Scientist: The target is a phage head-tail adapter protein from Bacillales.

Target sequence: MMWRSVVGLIPVTIEKNEYKENVPVDGTPREVMCDVKSVGAREFYQAAAVGMKPEIIIAVRKVEYQDEPKLRYEGTVYHVVRTYSKNGEVLELTCSRFPMGG

Starting minibinder sequence: NLSPRERRNYKANFRVMKRLAEELEREARRKGDRERLRAYRRAKPLLIELKAAIRREEKARADALVDAIYALLFP

Co-folded model of the target and the binder:
Amino acid sequence: MMWRSVVGLIPVTIEKNEYKENVPVDGTPREVMCDVKSVGAREFYQAAAVGMKPEIIIAVRKVEYQDEPKLRYEGTVYHVVRTYSKNGEVLELTCSRFPMGG
Amino acid sequence: NLSPRERRNYKANFRVMKRLAEELEREARRKGDRERLRAYRRAKPLLIELKAAIRREEKARADALVDAIYALLFP
């Protein structure tokens, strides 16, 4: 595991617009060190069988993750569709450009 | 030589680790954690070297410095 990449974790809050409606608002990305992994062929096909389209796996330290639902990596915004605690210190974030349903 | 993408990544590594080192040092000082404070302070000269390695486009040295600094921040 090589901690040589940077990812921007994007917080999302609910705010009222000028019509008093609740809307999601993306906050400022918070940059943290990460390791980037590709999705393996077997893992991709297994995920596709259940309707998931994972594109990238990003490992971050658990203490730096605040349950952000989105992140930005190399200019592309991704949705965090799954988190997996590999051990007590590292989370693997499975990311897709496409959000999971509701 | 560094591609534009590599240069952006190394500069981001420098920026993030510099911010983390400063935050962790302040926390360690506040808590009186001398061992952690000593480790975080050792990152400062390595960050200076990393900035220079990026400027000189020394990829292997920049990688080694990133790894060494990261290990000081997250032992």

Colleague: All the structures here are computed rather than measured, as is every verdict on whether a mutation strengthens, weakens or maintains binding.

Scientist: The first round puts A12L and V66Y into the binder. What happens?

Colleague: The variant is predicted to bind far worse. Originally, the binder's Ala12 in helix 1 rests against target Val6, and its Val66 in helix 3 against target Arg4. With both enlarged, the model finds no reliable placement for the binder, perhaps because of crowding. The starting sequence remains the working design.

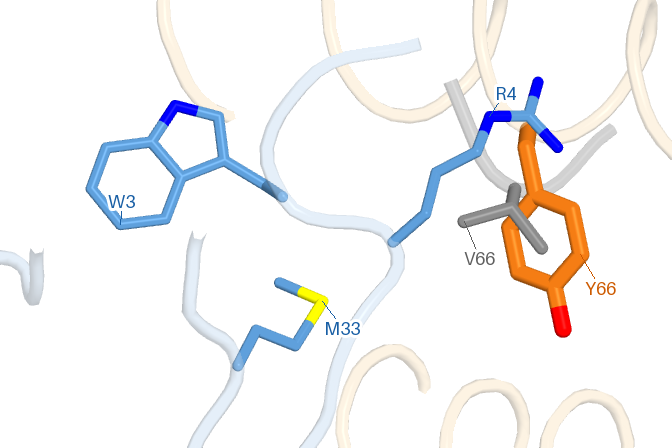
V66Y is shown with the old side chain in gray, the new one in orange, and target Trp3, Arg4 and Met33 in blue. In every panel, a dashed line is a polar contact in that particular model; the text goes by what most predictions agree on, which may be fewer bonds.

Scientist: What about R19H with Y70M?

Colleague: Binding is much less likely, by the model. Binder Arg19, in helix 1, hydrogen-bonds to the backbone of target Glu31, while Tyr70, in helix 3, lies against target Trp3 and Met33. The new contacts are uncertain, but histidine may lack the reach of arginine, and methionine gives up a broad aromatic face.

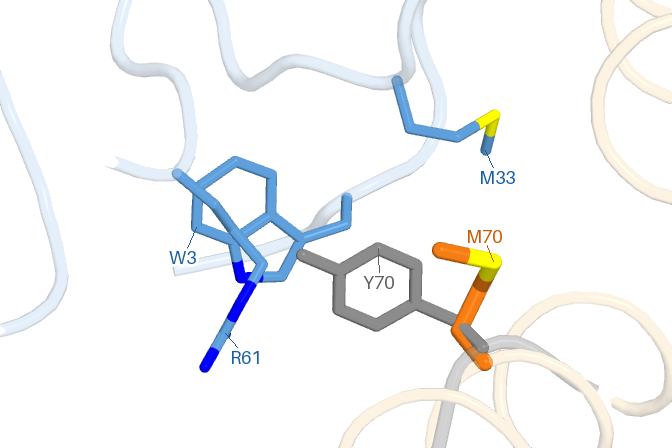
Y70M is overlaid on the earlier pose, beside target Trp3, Met33 and Arg61.

Scientist: And R5M with V16M?

Colleague: That pair is computed to be highly unfavorable. In the binder's helix 1, Arg5 forms a salt bridge with target Glu74, and Val16 nestles among target Val6, Glu31, Val32 and Met33. Methionine cannot keep the bridge and may be too long for valine's niche, though there is no trustworthy pose to confirm that.

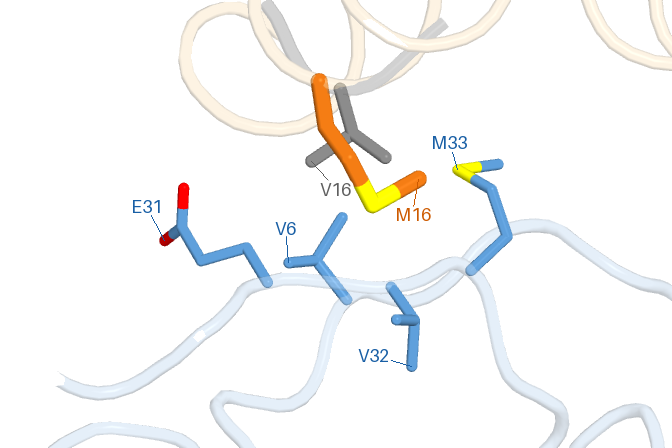
V16M is overlaid on the earlier pose, among target Val6, Glu31, Val32 and Met33.

Scientist: How do N9Y and Y70W fare?

Colleague: This design is predicted to bind worse. Binder Asn9, in helix 1, hydrogen-bonds to the backbone of target Arg4, a geometry tyrosine probably cannot copy. Tryptophan keeps position 70 aromatic but may sit differently against target Trp3 and Met33. The variant's own contacts are unresolved.

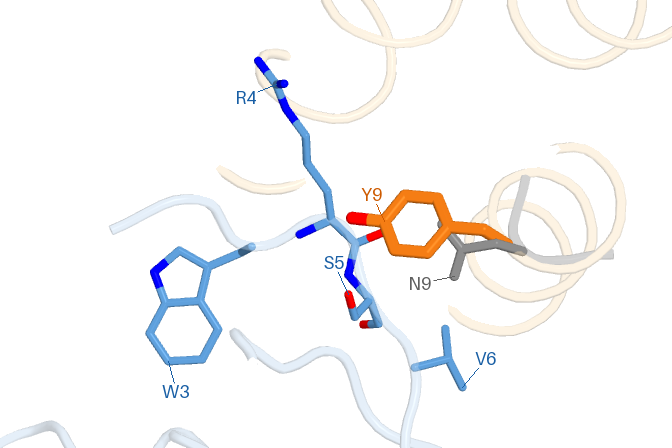
N9Y is overlaid on the earlier pose, near target Trp3, Arg4, Ser5 and Val6.

Scientist: What do N9Q and R15V do?

Colleague: They make binding far less likely, by the model. Glutamine retains the amide, but its extra length could misalign the bond to the target's backbone. Valine removes the charge through which Arg15, in helix 1, pairs with target Glu31. No clear binding arrangement emerges, and either mutation could be responsible.

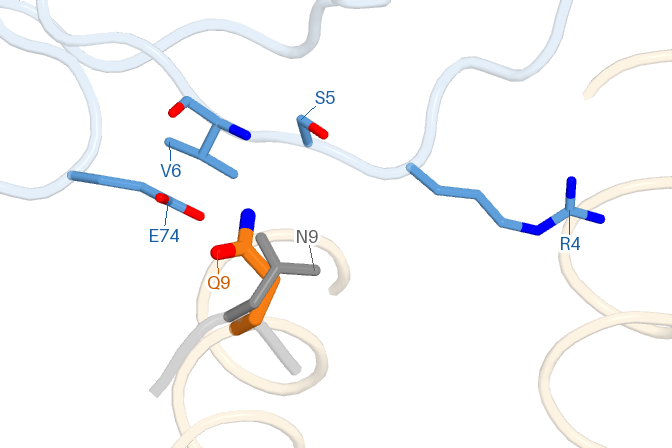
N9Q appears with target Arg4, Ser5, Val6 and Glu74.

Scientist: Suppose the mutations are R5T and Y70M.

Colleague: The combination is computed to be unfavorable. Binder Thr5 makes no lasting contact where arginine bridged to target Glu74, whereas Met70 still touches target Trp3 and Met33. The missing salt bridge is a plausible cause, although losing the ring may matter too.

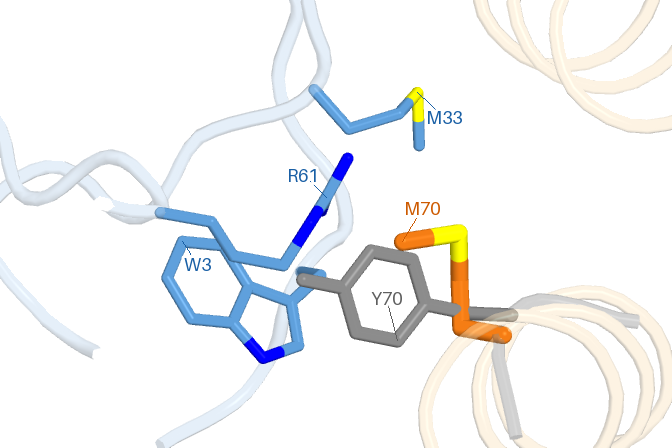
Y70M appears with target Trp3, Met33 and Arg61.

Scientist: What comes of A12I with V66F?

Colleague: Predicted binding is much worse. The small binder side chains facing target Val6 and Arg4 again give way to larger ones, and again the binder has no dependable position. This suggests limited room at one site or both.

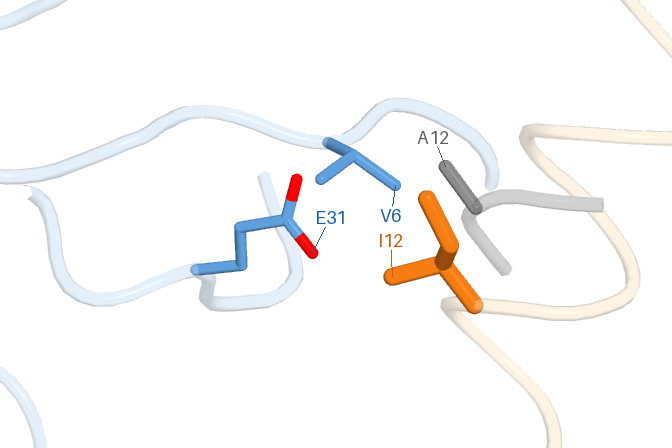
A12I is shown beside target Val6 and Glu31.

Scientist: How about R5H and D63Y?

Colleague: By the model, that variant is far less likely to bind. Binder Asp63, in helix 3, forms a salt bridge with target Arg4, as binder Arg5 does with target Glu74. The new pose is uncertain, but tyrosine and a mostly neutral histidine would be expected to forfeit both charge pairs.

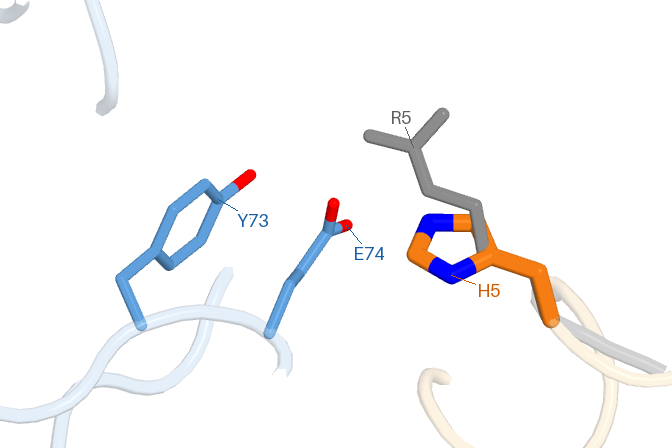
R5H is overlaid on the earlier pose, beside target Tyr73 and Glu74.

Scientist: And D63L together with F74H?

Colleague: It is predicted to bind worse. Leucine has no charge to offer target Arg4. Binder Phe74, in the loop after helix 3, leans on target Arg61 and Glu64, and the smaller, more polar histidine may cover them less well. The model cannot settle where either new side chain lands.

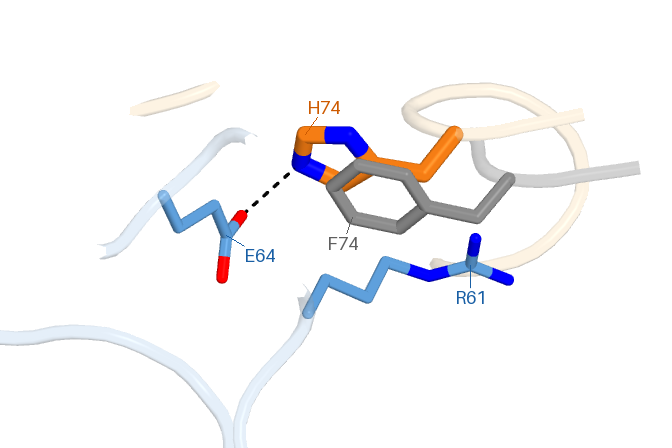
F74H is shown beside target Arg61 and Glu64.

Scientist: This round brings F14L and L50F. What is the result?

Colleague: The variant is predicted to bind better and becomes the working design. Neither position 14 in helix 1 nor position 50 in helix 2 consistently touches the target, before or after, so the contacts don't explain the gain. Altered packing within the binder is one possibility.

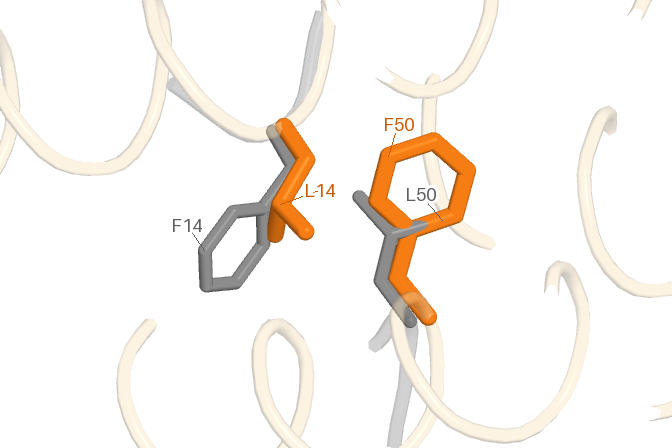
F14L and L50F are shown, with no target residue near enough to draw.

Scientist: On that background, what do N13T and R19L do?

Colleague: They are computed to be strongly unfavorable. Binder Asn13, in helix 1, hydrogen-bonds to the backbone of target Arg4 and touches target Met33. Threonine may fit there poorly, and leucine cannot replace Arg19's side-chain bond to the backbone of target Glu31. The resulting complex is too uncertain to read.

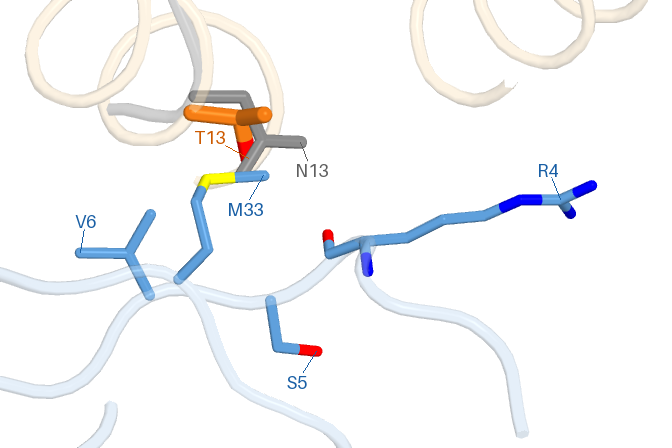
N13T is overlaid on the earlier pose, near target Arg4, Ser5, Val6 and Met33.

Scientist: What about R5L with R19K?

Colleague: Binding becomes much less likely, by the model, with no convincing pose. Leucine gives up the salt bridge to target Glu74. Lysine keeps position 19 positive but may not reproduce arginine's bond to the backbone of target Glu31. Its effect alone is unknown.

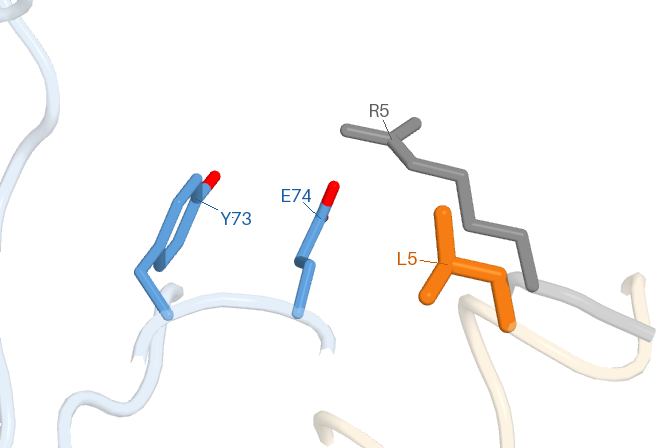
R5L appears with target Tyr73 and Glu74.

Scientist: How does the model treat N9W and D67N?

Colleague: It predicts far worse binding. Both original binder residues hold target Arg4, Asn9 by its backbone and Asp67, from helix 3, by a salt bridge. A bulky ring and a neutral amide plausibly loosen both holds, though the variant cannot be placed reliably.

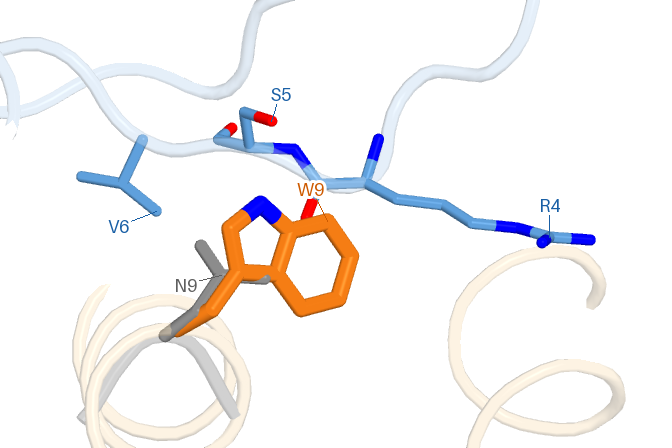
N9W is overlaid on the earlier pose, near target Arg4, Ser5 and Val6.

Scientist: And N13L with E22A?

Colleague: This variant is predicted to bind far better, and both mutations join the working design. Binder Leu13 gives up asparagine's backbone hydrogen bond but lies against target Arg4, Val6 and Met33. Elsewhere, binder Tyr70 gains a hydrogen bond to target Trp3, and binder Val16 loses touch with target Met33. Position 22, in helix 1, has no persistent target contact as either residue. Leucine filling a largely nonpolar patch is the likeliest explanation, but the two mutations are never separated.

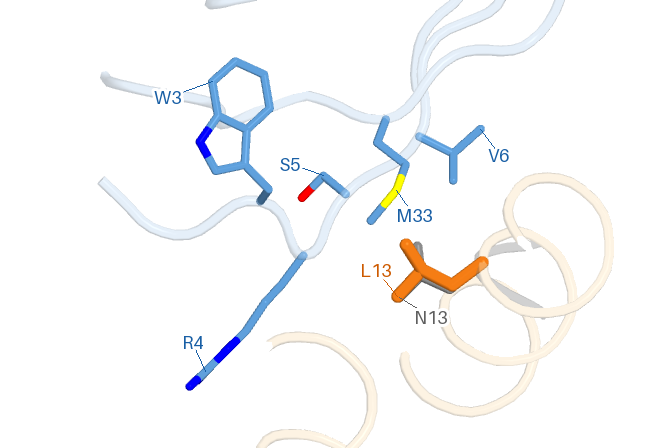
N13L is shown among target Trp3, Arg4, Ser5, Val6 and Met33.

Scientist: From there, what happens with V66F and Y70G?

Colleague: The pair is computed to be very unfavorable. In the working design, Tyr70 rests on target Trp3, Met33 and Arg61 and hydrogen-bonds to Trp3 and Arg61. Glycine keeps none of this. Binder Phe66 reaches target Met33 as well as Arg4, and other contacts shift, including a new hydrogen bond from binder Tyr10 to target Arg4, but these additions apparently cannot compensate.

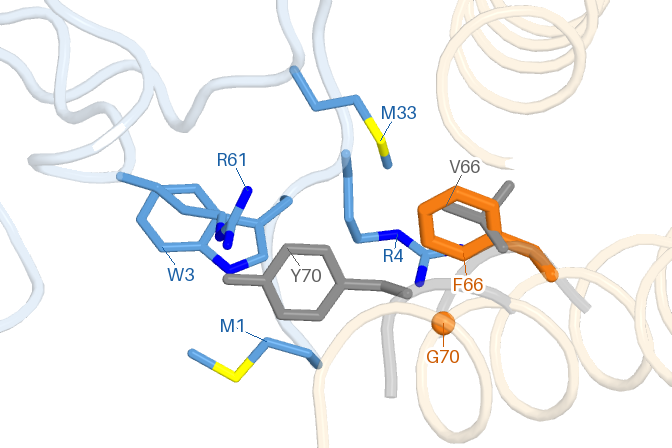
V66F and Y70G appear with target Met1, Trp3, Arg4, Met33 and Arg61.

Scientist: What if R5H is paired with D63W?

Colleague: That design is less likely to bind, by the model. Binder His5 still touches target Glu74 and hydrogen-bonds to it, and Trp63 lies against target Arg4. However, both salt bridges disappear, and binder Val66 loses its contact with Arg4. Touching these charged target residues seems a poor substitute for matching their charge.

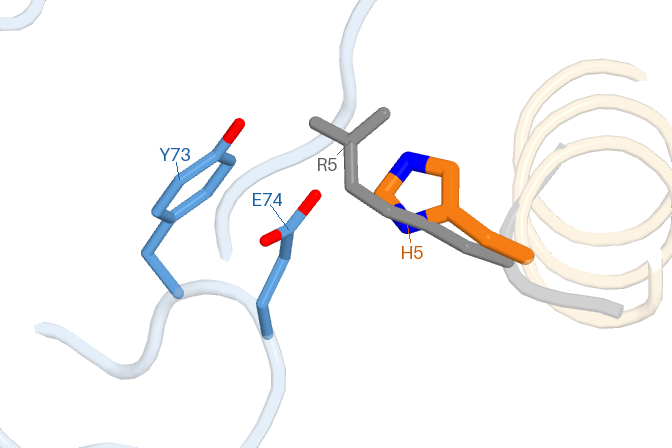
R5H is shown beside target Tyr73 and Glu74.

Scientist: How do D63E and F74Y compare?

Colleague: Predicted binding is about the same, so the working design stays. Binder Glu63 preserves the salt bridge to target Arg4, consistent with charge mattering more than exact length there. Binder Tyr74 keeps the ring against target Arg61 and adds a hydrogen bond to target Glu64, without a clear net benefit for the pair.

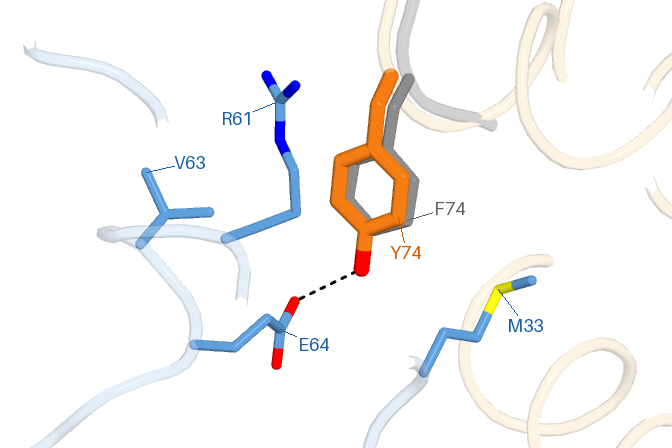
F74Y appears with target Met33, Arg61, Val63 and Glu64.

Scientist: What about L20K and Y70L?

Colleague: They are computed to be markedly unfavorable. In helix 1, position 20 trades leucine's contact with target Met33 for a salt bridge to target Glu64. Binder Leu70 still meets target Trp3 and Met33 but loses tyrosine's hydrogen bonds and its contact with target Arg61. Packing around target Met33 also shifts, with binder Leu13 leaving as Val16 and Phe74 arrive. The new bridge apparently does not repay the losses.

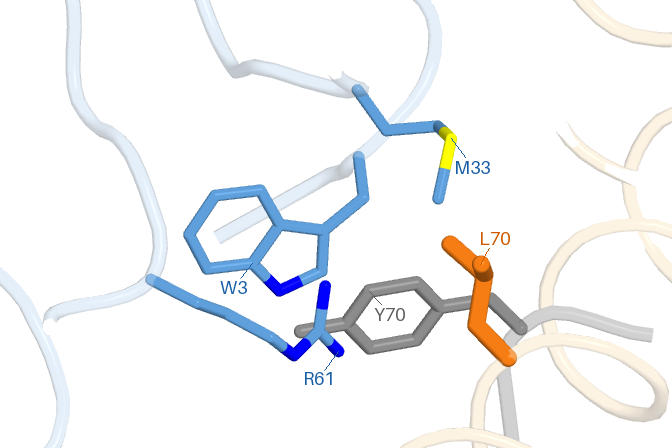
Y70L is shown beside target Trp3, Met33 and Arg61.

Scientist: And A12W with R19I?

Colleague: Much worse binding is predicted, and no credible pose emerges. Tryptophan may be too large for alanine's place against target Val6, while isoleucine's side chain cannot hydrogen-bond to the backbone of target Glu31.

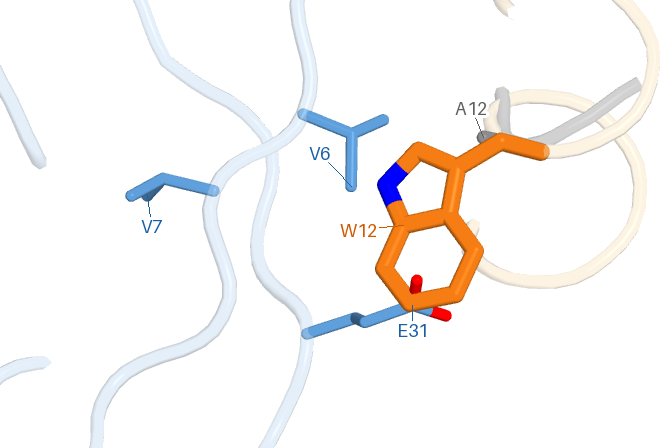
A12W is overlaid on the earlier pose, near target Val6, Val7 and Glu31.

Scientist: Which design comes out best overall?

Colleague: The one carrying N13L, F14L, E22A and L50F. It is predicted to bind far better than the start, and its interface is modelled with confidence.

Final sequence: NLSPRERRNYKALLRVMKRLAAELEREARRKGDRERLRAYRRAKPLLIEFKAAIRREEKARADALVDAIYALLFP

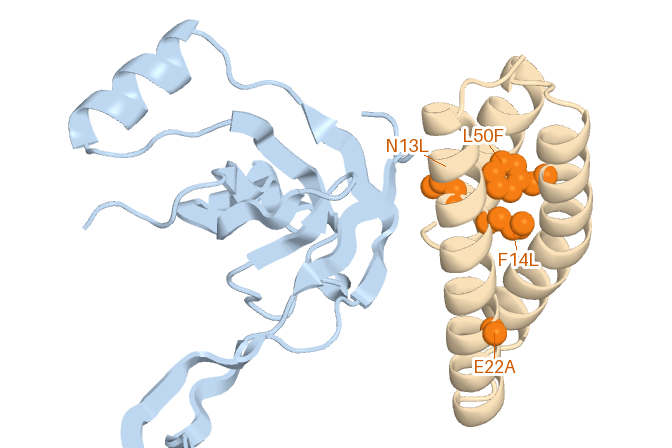
The whole final complex is shown with the target in pale blue, the binder in pale orange, and side chains that differ from the start as orange spheres.

Scientist: So what does this target want from a binder?

Colleague: The predictions favor a nonpolar center bordered by specific polar contacts. Along the binder's helix 1, Ala12, Leu13, Val16, Met17 and Leu20 cover the patch around target Val6 and Met33. From helix 3, Tyr70 supplies both a ring and hydrogen bonds for target Trp3 and Arg61. Binder Val66 rests on target Arg4, and phenylalanine or tyrosine at binder position 74 rests on target Arg61.

Around that center, they favor acidic side chains at binder positions 63 and 67 for target Arg4, and arginines at 5 and 15 for target Glu74 and Glu31. Binder Asn9 and Arg19 bond to the target's backbone. Leu14, Ala22 and Phe50 come with the improved designs despite having no regular contact with the target.

The predictions argue against adding bulk at binder positions 9, 12, 16 or 66, neutralizing the salt bridges, or replacing Arg19 or Tyr70. Since every round changes two residues, each single-position preference is an inference. A polar contact can still be worth trading, as the largest predicted gain comes in the round where leucine replaces a hydrogen-bonding asparagine over the target's nonpolar patch.